# Swap Problems for a Minibinder Against a Paenibacillaceae Recombinase Family Protein

The target is a recombinase family protein from Paenibacillaceae; the sequence shown may be one domain of it.

Target sequence: MENSSPIIGFYIRGETPRTLAHQHYLLRQFSKDYNILIEEIVVIKDVARSNDSRPQLEQIINGQVKVDILAMHSAHILHLYSEESEQLMKLLHQRGVSLLFINLNKGNE

Starting binder sequence: QSPNYVAFAIPDKDRPYYLIVKPKSREQFMALLRIFAKTQKKLIEEGMSAEEFIEEFKKEVEKYEKKGKPLAKIEVKIEEQ

Here is the predicted structure of the unmutated complex.
Amino acid sequence: MENSSPIIGFYIRGETPRTLAHQHYLLRQFSKDYNILIEEIVVIKDVARSNDSRPQLEQIINGQVKVDILAMHSAHILHLYSEESEQLMKLLHQRGVSLLFINLNKGNE
Amino acid sequence: QSPNYVAFAIPDKDRPYYLIVKPKSREQFMALLRIFAKTQKKLIEEGMSAEEFIEEFKKEVEKYEKKGKPLAKIEVKIEEQ
Repeated sequence: MENSSPIIGFYIRGETPRTLAHQHYLLRQFSKDYNILIEEIVVIKDVARSNDSRPQLEQIINGQVKVDILAMHSAHILHLYSEESEQLMKLLHQRGVSLLFINLNKGNE
Repeated sequence: QSPNYVAFAIPDKDRPYYLIVKPKSREQFMALLRIFAKTQKKLIEEGMSAEEFIEEFKKEVEKYEKKGKPLAKIEVKIEEQ
């Protein structure tokens, strides 16, 4: 029954090209660890011009871009502030998007 | 060095819960993704708590493992405020 592959997105968000490249690198290493091919992943990028600017993520939330699984480095990629990050997670969950983080540990990484 | 793991965020009304898994192969990873997405769909439709979600997810994992396809070990972490 469940033979279709899920649509996997990598979400990166940051103020600078260096921050974005670092997130992308970490996610790419994760995908290599699980043999996930580069062509199986959609990269979704937001340049963080302000704390409230995330136009590409908003396209997923409003259904304009279809993603089943959205992976990112950590929850603060969604929003610097925890309460706002939790709200964004709720909106994504309501859209039917499952959320993955590759790092929950602040002290060791 | 960092542990090689994936954290799935469980929908919850009060605070985020995480399922921490360490799949060892693409097949295990993809199976866990499908089981998680199926369980999340049930949560949305039925209004499960995070604790009920975790139990349902474990049931689905058990069904999969009875077919002889082992999956990664599962841990649960609640994010602290």

Every structure and every outcome below is computed, not measured, so all statements about binding are predictions.

## Y5T with V6Y

Problem: The first variant is made from the starting sequence, which serves as the parent sequence, the best design so far. Binder residue Y5, in a loop, lies against the target's N103 and L104, and its side chain hydrogen-bonds to the backbone of L104. Next to it, V6 on strand 1 touches the target's F30, Y34 and L100. What happens when Y5 becomes threonine and V6 becomes tyrosine?

Solution: The variant is predicted to bind more weakly, so the parent sequence stays. T5 keeps only the contact with L104, without the hydrogen bond. Y6 still meets F30 and Y34, but trades L100 for I102. One likely factor is size and polarity: tyrosine is much bulkier than valine and brings a hydroxyl to a largely greasy patch. The two swaps are not separated here.

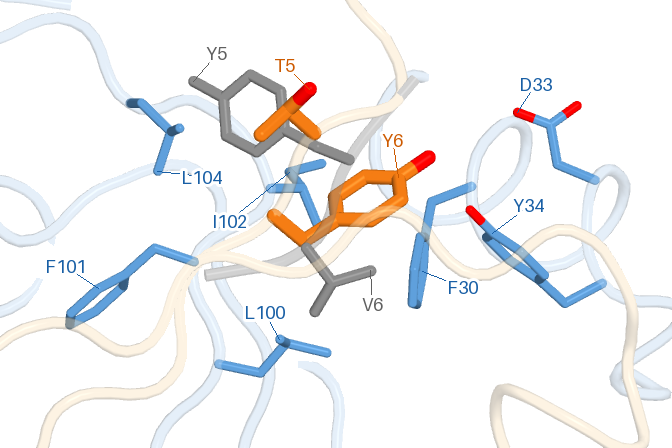
Close-up of Y5T and V6Y, with the old side chains in gray, the new ones in orange and target residues including F30, Y34, L100 and L104 in blue. Dashes in these pictures mark polar contacts in a single prediction; the text counts only contacts that most of the models share.

## P11A with R26Q

Problem: P11, on the binder's strand 1, rests against the target's H93. R26, on helix 1, does two jobs: its side chain hydrogen-bonds to the backbone of the target's N35 and forms a salt bridge with the target's E40. How does the design fare with alanine at 11 and glutamine at 26?

Solution: Predicted affinity falls by a large margin, and neither swap is kept. A11 touches K90 as well as H93 and adds a backbone hydrogen bond to H93. Q26 still reaches the backbone of N35 and lies against Y34 and N35, but the salt bridge is gone. Glutamine carries no charge, so losing the pairing with E40 probably contributes.

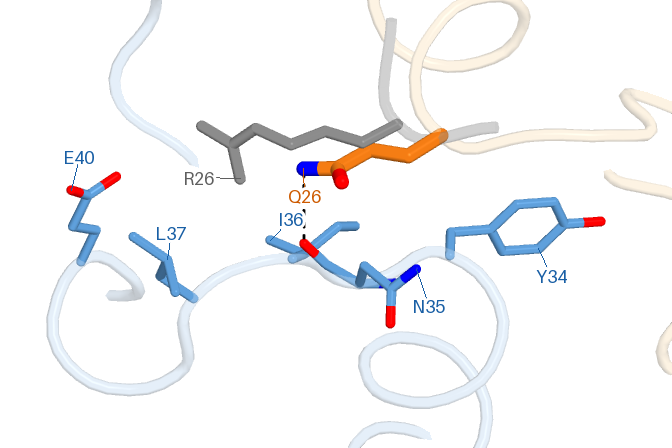
Close-up of R26Q, with target residues Y34, N35 and E40 among those drawn.

## P11S with Y18W

Problem: Here P11, which touches the target's H93, becomes serine. Y18, on the binder's strand 2, sits against the target's F101 and L104, and becomes tryptophan. Does a larger aromatic ring serve this spot, and does a small polar residue serve the other?

Solution: The variant scores far below the parent sequence, which is retained. S11 still meets H93, while W18 keeps F101 and loses L104. Elsewhere, A7 also loses L104, and the backbone hydrogen bond from P23 to the target's Y34 disappears. These modest changes do not fully explain so large a predicted drop.

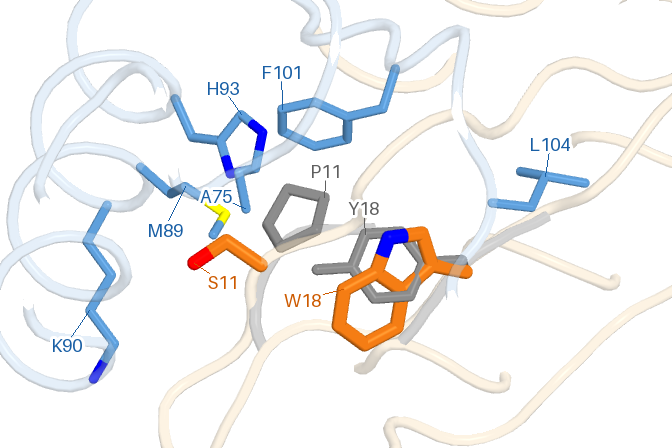
Close-up of P11S and Y18W, with target residues H93, F101 and L104 among those drawn.

## F8E with P16A

Problem: F8, on the binder's strand 1, presses its ring against the target's L100. P16, on strand 2, touches the target's E86 and M89. What follows from glutamate at 8 and alanine at 16?

Solution: This variant is expected to reduce affinity severely, and the parent sequence stands. The model finds no reliable placement for it, so no new contacts can be read. A likely reason is charge: glutamate is a poor match for a greasy neighbor such as L100. The share owed to P16A remains unknown.

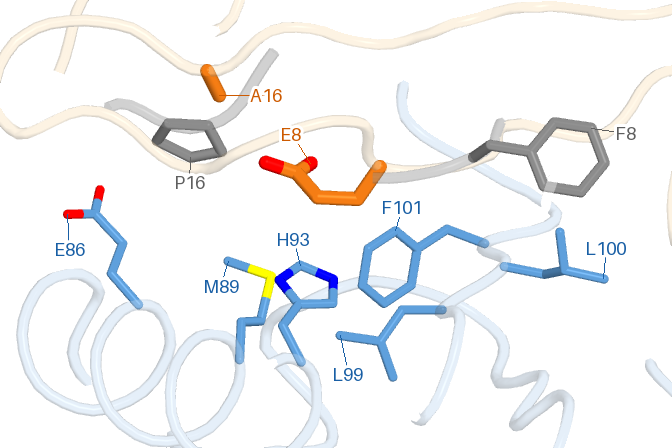
Close-up of F8E and P16A, with the variant laid onto the earlier design's pose and target residues E86, M89 and L100 among those drawn.

## F8V with A9L

Problem: F8 is tested again, this time as valine, which stays hydrophobic but is smaller. Its neighbor A9 becomes leucine. On the binder's strand 1, A9 pairs backbone to backbone with the target's L99, makes another backbone hydrogen bond to H93, and touches F101. Can the strand accept this exchange of sizes?

Solution: It is predicted to bind far more weakly, and the parent sequence is unchanged. Once more there is no trustworthy pose to inspect. Size is a plausible cause, since valine fills less space than phenylalanine and leucine needs more than alanine, but the pair cannot be split into separate effects.

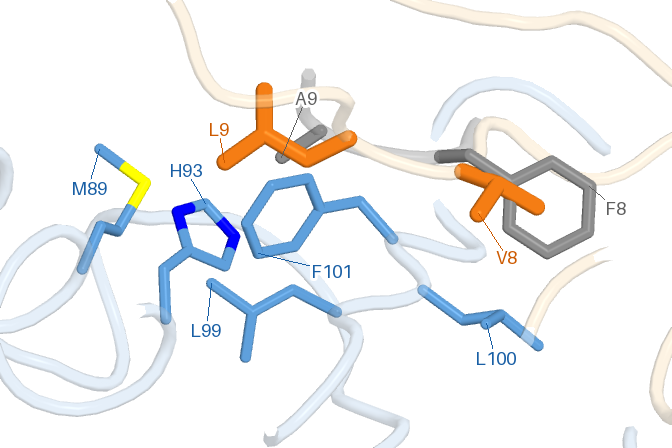
Close-up of F8V and A9L, with target residues H93, L99, L100 and F101 among those drawn.

## N4D with F36Y

Problem: N4, in the binder's first loop, has only slight contact with the target's Y34. F36, on helix 1, lies against the target's S98. What do a negative charge at 4 and an added hydroxyl at 36 bring?

Solution: Predicted affinity falls, so both swaps are dropped. D4 touches Y34 as lightly as N4 did. Y36 keeps S98 and gains hydrogen bonds to H93 and to the backbone of L99, and the binder's E79 forms a salt bridge with the target's K106. On paper the interface gains contacts, so the contacts do not explain the result.

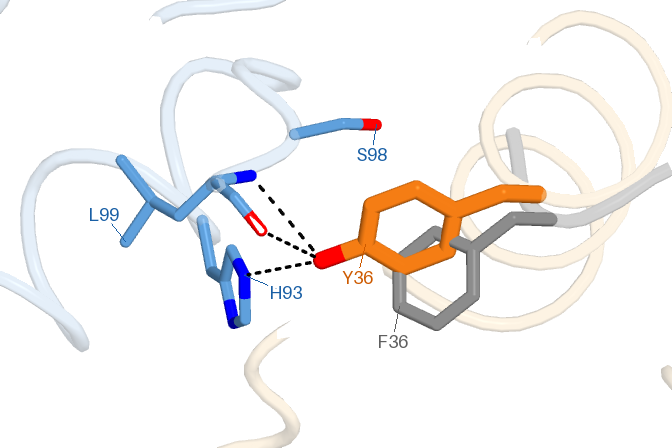
Close-up of F36Y, with target residues H93, S98 and L99 drawn.

## Q1L with A7Q

Problem: Q1, at the binder's start, has no steady contact with the target. A7, on strand 1, pairs backbone to backbone with the target's F101 and also touches F101 and L104. What if Q1 becomes leucine and A7 becomes glutamine?

Solution: The variant scores below the parent sequence, which carries on. L1 still finds no steady partner. Q7 keeps the backbone pairing but loses its side-chain contacts with F101 and L104. Nearby, V6 gives up F30 and A9 its backbone bond to H93, though L33 gains I8. Glutamine is longer and more polar than alanine, which may suit this close-packed strand poorly.

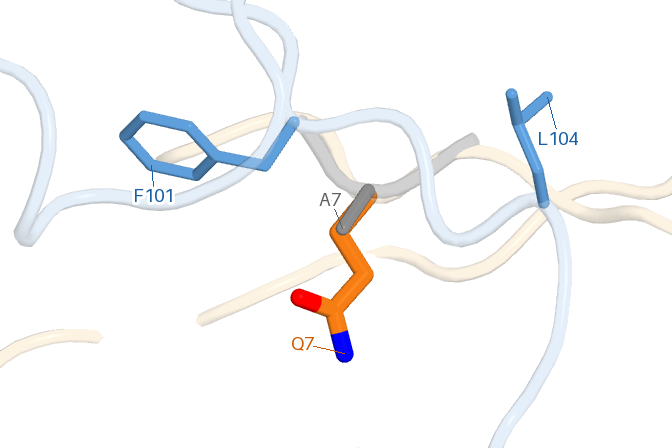
Close-up of A7Q, with target residues F101 and L104 drawn.

## R26K with F36W

Problem: R26 again links to the backbone of the target's N35 and to the charge on E40. Lysine keeps the positive charge but has a different end group. F36, which touches the target's S98, becomes tryptophan. Is charge alone enough at 26?

Solution: Predicted affinity drops steeply, and neither swap is carried forward. K26 lies against Y34 and N35 but makes neither the hydrogen bond nor the salt bridge. W36 hydrogen-bonds to S98, and the binder's K41 pairs with the target's D68. As with glutamine at 26, the lost link to E40 is a likely contributor, although F36W may share the blame.

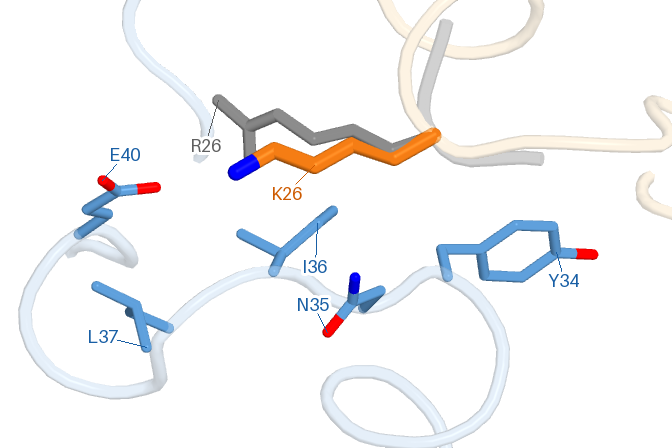
Close-up of R26K, with target residues Y34, N35 and E40 among those drawn.

## A7P with F36Y

Problem: A7, paired through its backbone with the target's F101, now becomes proline. F36Y returns alongside it, at the helix 1 position that faces the target's S98. Can proline sit in this strand?

Solution: The variant is expected to reduce affinity greatly, so the parent sequence holds. P7 still touches F101 and L104, but its backbone hydrogen bond is gone, as are those from A9 to H93 and from P23 to Y34. Y36 bonds to the backbone of L99. Proline cannot make all the backbone hydrogen bonds that alanine can, which probably hurts in a strand paired with the target.

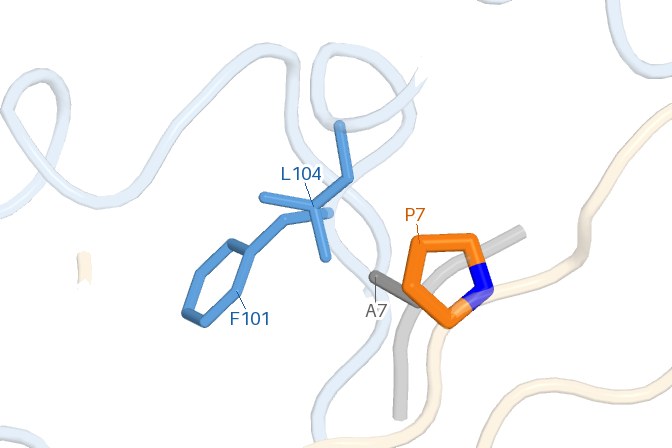
Close-up of A7P, with target residues F101 and L104 drawn.

## I10A with R34Y

Problem: I10, on the binder's strand 1, only grazes the target's H93. R34, on helix 1, has equally slight contact with the target's E2. Do alanine at 10 and tyrosine at 34 matter, given how little either residue touches?

Solution: They do in the prediction: the variant is expected to bind more weakly and is set aside. A10 grazes H93 just as before, and Y34 of the binder has no steady partner. The contacts hardly change, so they give no clear reason.

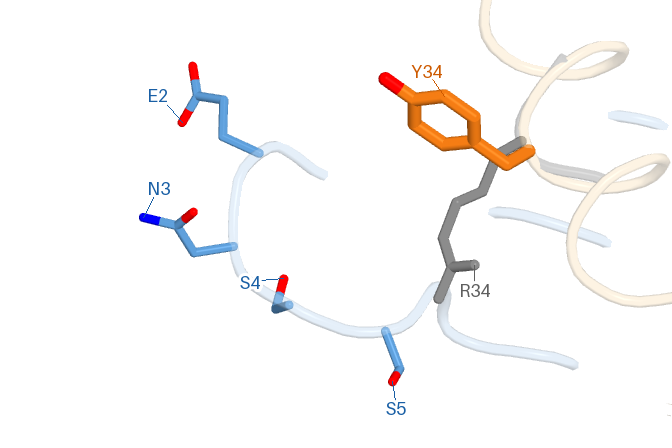
Close-up of R34Y, with target residues E2, N3, S4 and S5 drawn.

## I10Q with Y18I

Problem: The same I10, lightly touching the target's H93, becomes glutamine. Y18, resting on the target's F101 and L104, becomes isoleucine, which is greasy but not aromatic. How do these two strand positions respond?

Solution: Predicted affinity falls far below that of the parent sequence, which remains in place. No dependable pose emerges, so the new contacts are unknown. Y18 has now been replaced by a larger aromatic residue and by a smaller aliphatic one, each time with a large predicted loss, but always with a partner swap.

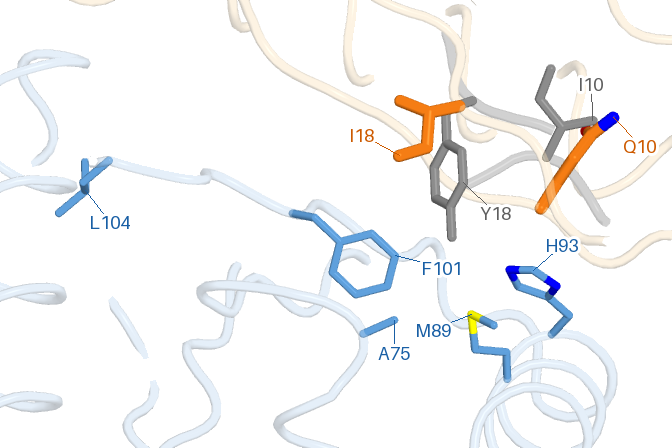
Close-up of I10Q and Y18I, with target residues H93, F101 and L104 among those drawn.

## V6L with M30Q

Problem: V6, which touches the target's F30, Y34 and L100, becomes leucine. M30, on the binder's helix 1, has slight contact with the target's I8 and becomes glutamine. What does this mix of a greasy swap and a polar one do?

Solution: The variant is predicted to bind much more weakly, and both swaps are discarded. L6 keeps Y34 and L100 but loses F30, and Q30 has no steady contact. The salt bridge from R26 to E40 is lost too, along with backbone bonds from A9 and P23. Polar glutamine in place of methionine near I8 may be part of the cause.

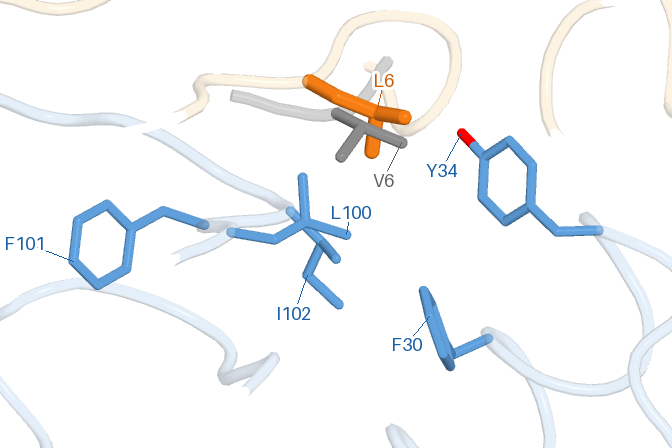
Close-up of V6L, with target residues F30, Y34 and L100 among those drawn.

## L33I with A37I

Problem: L33, on the binder's helix 1, sits against the target's I69 and L100. One turn along, A37 only brushes the target's S98. What if both become isoleucine?

Solution: Predicted affinity rises, and both swaps are carried forward into a new parent sequence. I33 keeps I69 and exchanges L100 for P6. I37 now reaches D68 and I69, and F8 gains I69 as well. Isoleucine is larger and greasier than alanine, so fuller cover of I69 is a likely reason, though the two swaps are not told apart.

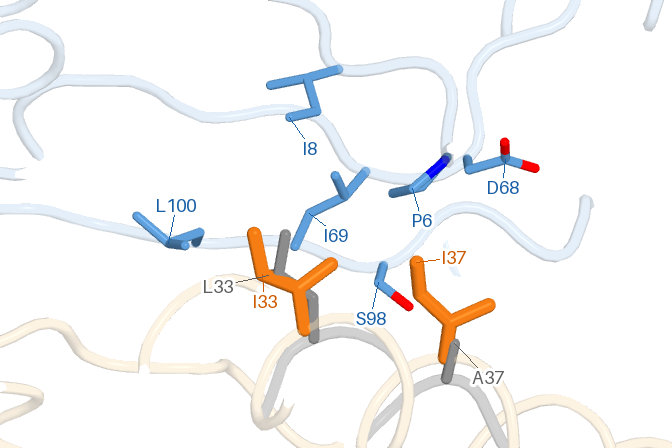
Close-up of L33I and A37I, with target residues P6, D68, I69 and L100 among those drawn.

## V6L with M48L

Problem: In the new parent sequence, V6 touches the target's F30 and L100. Leucine is tried there again, now with M48L in a binder loop that has no steady contact with the target. Does V6L behave differently in this company?

Solution: The variant scores about level with the parent sequence, which is kept. L6 reaches F30, Y34, L100 and I102, while L48 still touches nothing steadily. Y5 loses its bond to the backbone of L104. Valine and leucine are both hydrophobic, which may be why the exchange is tolerated.

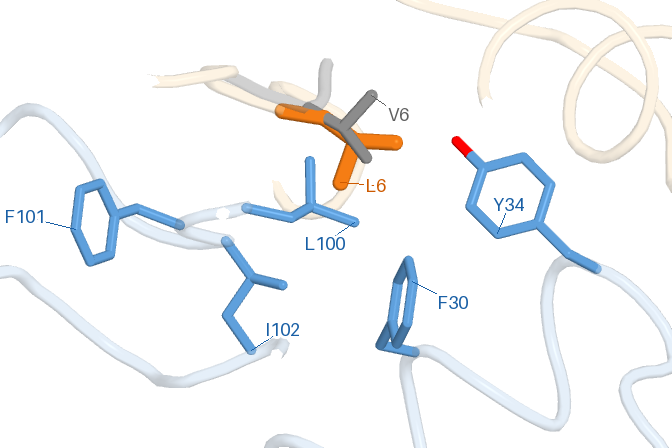
Close-up of V6L, with target residues F30, Y34, L100 and I102 among those drawn.

## Y5P with V6L

Problem: Y5 touches the target's L104 and hydrogen-bonds to its backbone. It becomes proline, while V6, against F30 and L100, becomes leucine once more. How much does the tyrosine at 5 matter?

Solution: Predicted affinity is essentially unchanged, and the parent sequence stays. P5 only skims I102, and L6 touches F30, Y34 and I102. The tyrosine's hydrogen bond therefore seems dispensable here, perhaps because the greasy contacts at 6 make up for it.

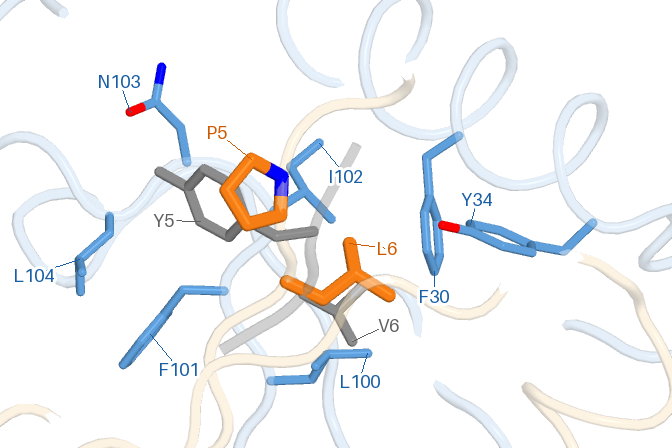
Close-up of Y5P and V6L, with target residues F30, Y34, I102 and L104 among those drawn.

## I44L with E79K

Problem: I44, near the end of the binder's helix 1, grazes the target's H93 and G96. E79, on strand 3, has no steady contact. What follows from leucine at 44 and a reversed charge at 79?

Solution: No real difference is predicted, and neither swap is adopted. L44 grazes the same two residues, and K79 comes lightly near A75 and S82. Both positions have little contact before and after, which fits the flat result.

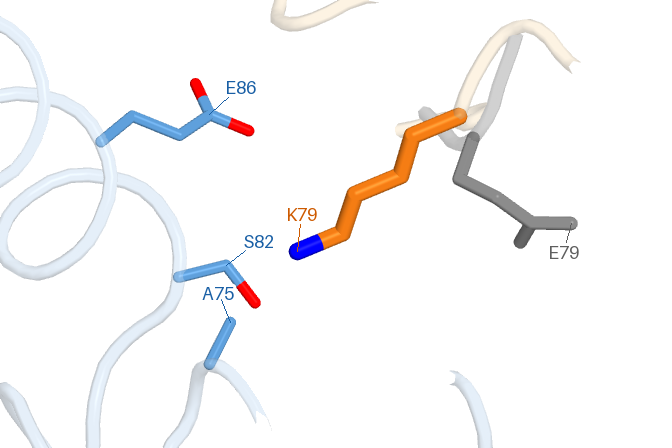
Close-up of E79K, with target residues A75, S82 and E86 drawn.

## P16I with F29L

Problem: P16, on the binder's strand 2, touches the target's E86 and M89. F29, on helix 1, spreads over the target's F30, Y34, I36 and L100. What happens with isoleucine at 16 and the smaller leucine at 29?

Solution: The variant is predicted to bind more tightly, and both swaps join the parent sequence. I16 holds the same two partners. L29 keeps F30 and Y34 but leaves I36 and L100. Elsewhere, N4 gains a backbone bond to Y34, V6 gains I102 and P11 gains M89, while Y5 loses its bond to L104. Greasy isoleucine may suit M89 well, but the swaps are not separated.

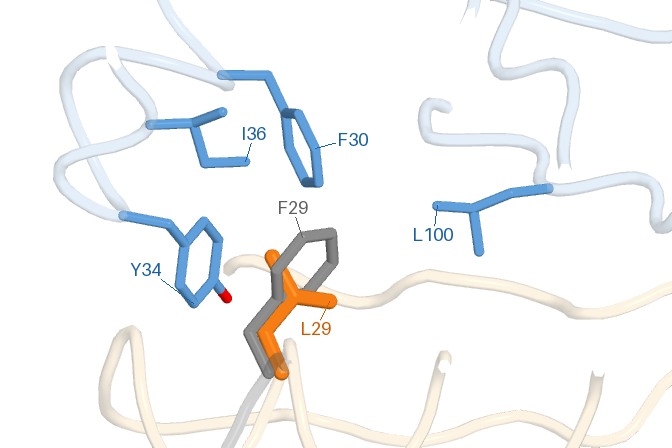
Close-up of F29L, with target residues F30, Y34, I36 and L100 drawn.

## K13G with I44L

Problem: K13, in a binder loop, makes a backbone hydrogen bond to the target's K90. I44 grazes the target's H93, Q94 and G96. Does removing the lysine side chain matter, with leucine again at 44?

Solution: The variant scores about the same as the parent sequence, and neither swap is kept. G13 makes the same backbone bond, and L44 grazes the same three residues. The lysine side chain has no recorded role in contact, so its removal plausibly costs little.

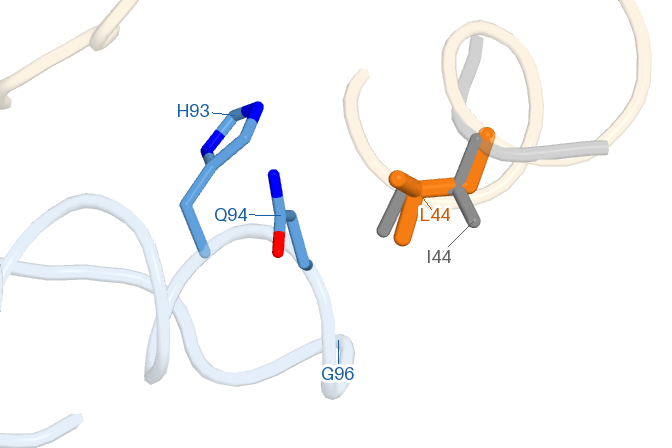
Close-up of I44L, with target residues H93, Q94 and G96 drawn.

## The best design

The best design carries four swaps, L33I, A37I, P16I and F29L, and is predicted to bind far more tightly than the starting sequence.

Final binder sequence: QSPNYVAFAIPDKDRIYYLIVKPKSREQLMALIRIFIKTQKKLIEEGMSAEEFIEEFKKEVEKYEKKGKPLAKIEVKIEEQ

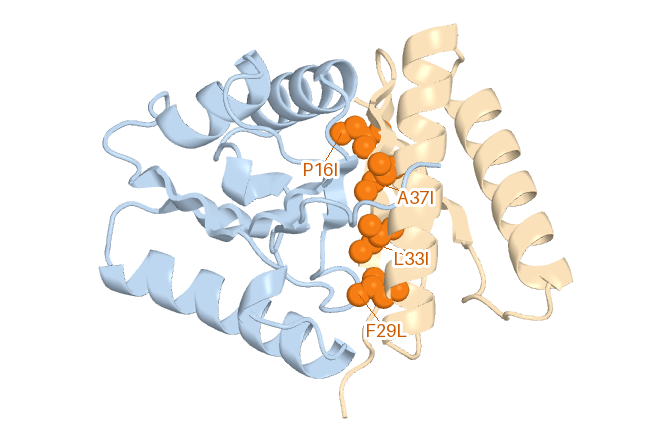
The whole final complex, with the target in pale blue, the binder in pale orange and the side chains that differ from the start as orange spheres.

## What this target wants from a binder

The predictions favor a binder whose strand 1 pairs with the target's edge at L99 and F101. Positions 7 and 9 make those backbone bonds. Alanine is the best residue tried at both, and glutamine or proline at 7 and leucine at 9 all come with predicted losses. Position 6 wants a modest greasy side chain: leucine is level with valine in two pairings, and its one poor showing comes alongside M30Q. Phenylalanine at 8 looks important, since both variants that replace it fall far behind.

Helix 1 should offer greasy side chains to F30, Y34 and I69, with leucine at 29 and isoleucine at 33 and 37. Isoleucine at 16 suits the patch by E86 and M89. These gains come in pairs, so the credit within each pair is open. Arginine at 26 is favored for its link to E40; both glutamine and lysine lose that salt bridge and fare much worse, though always with a partner swap.

Keeping Y18, F36, P11 and I10 is the cautious choice, because every variant that changes them is predicted to be weaker, yet none tests them alone. Positions 13, 44 and 79 seem freer. What to avoid is charge or polarity facing the greasy core, proline in the pairing strand, and the assumption that more contacts mean tighter binding: F36Y adds hydrogen bonds without any predicted benefit.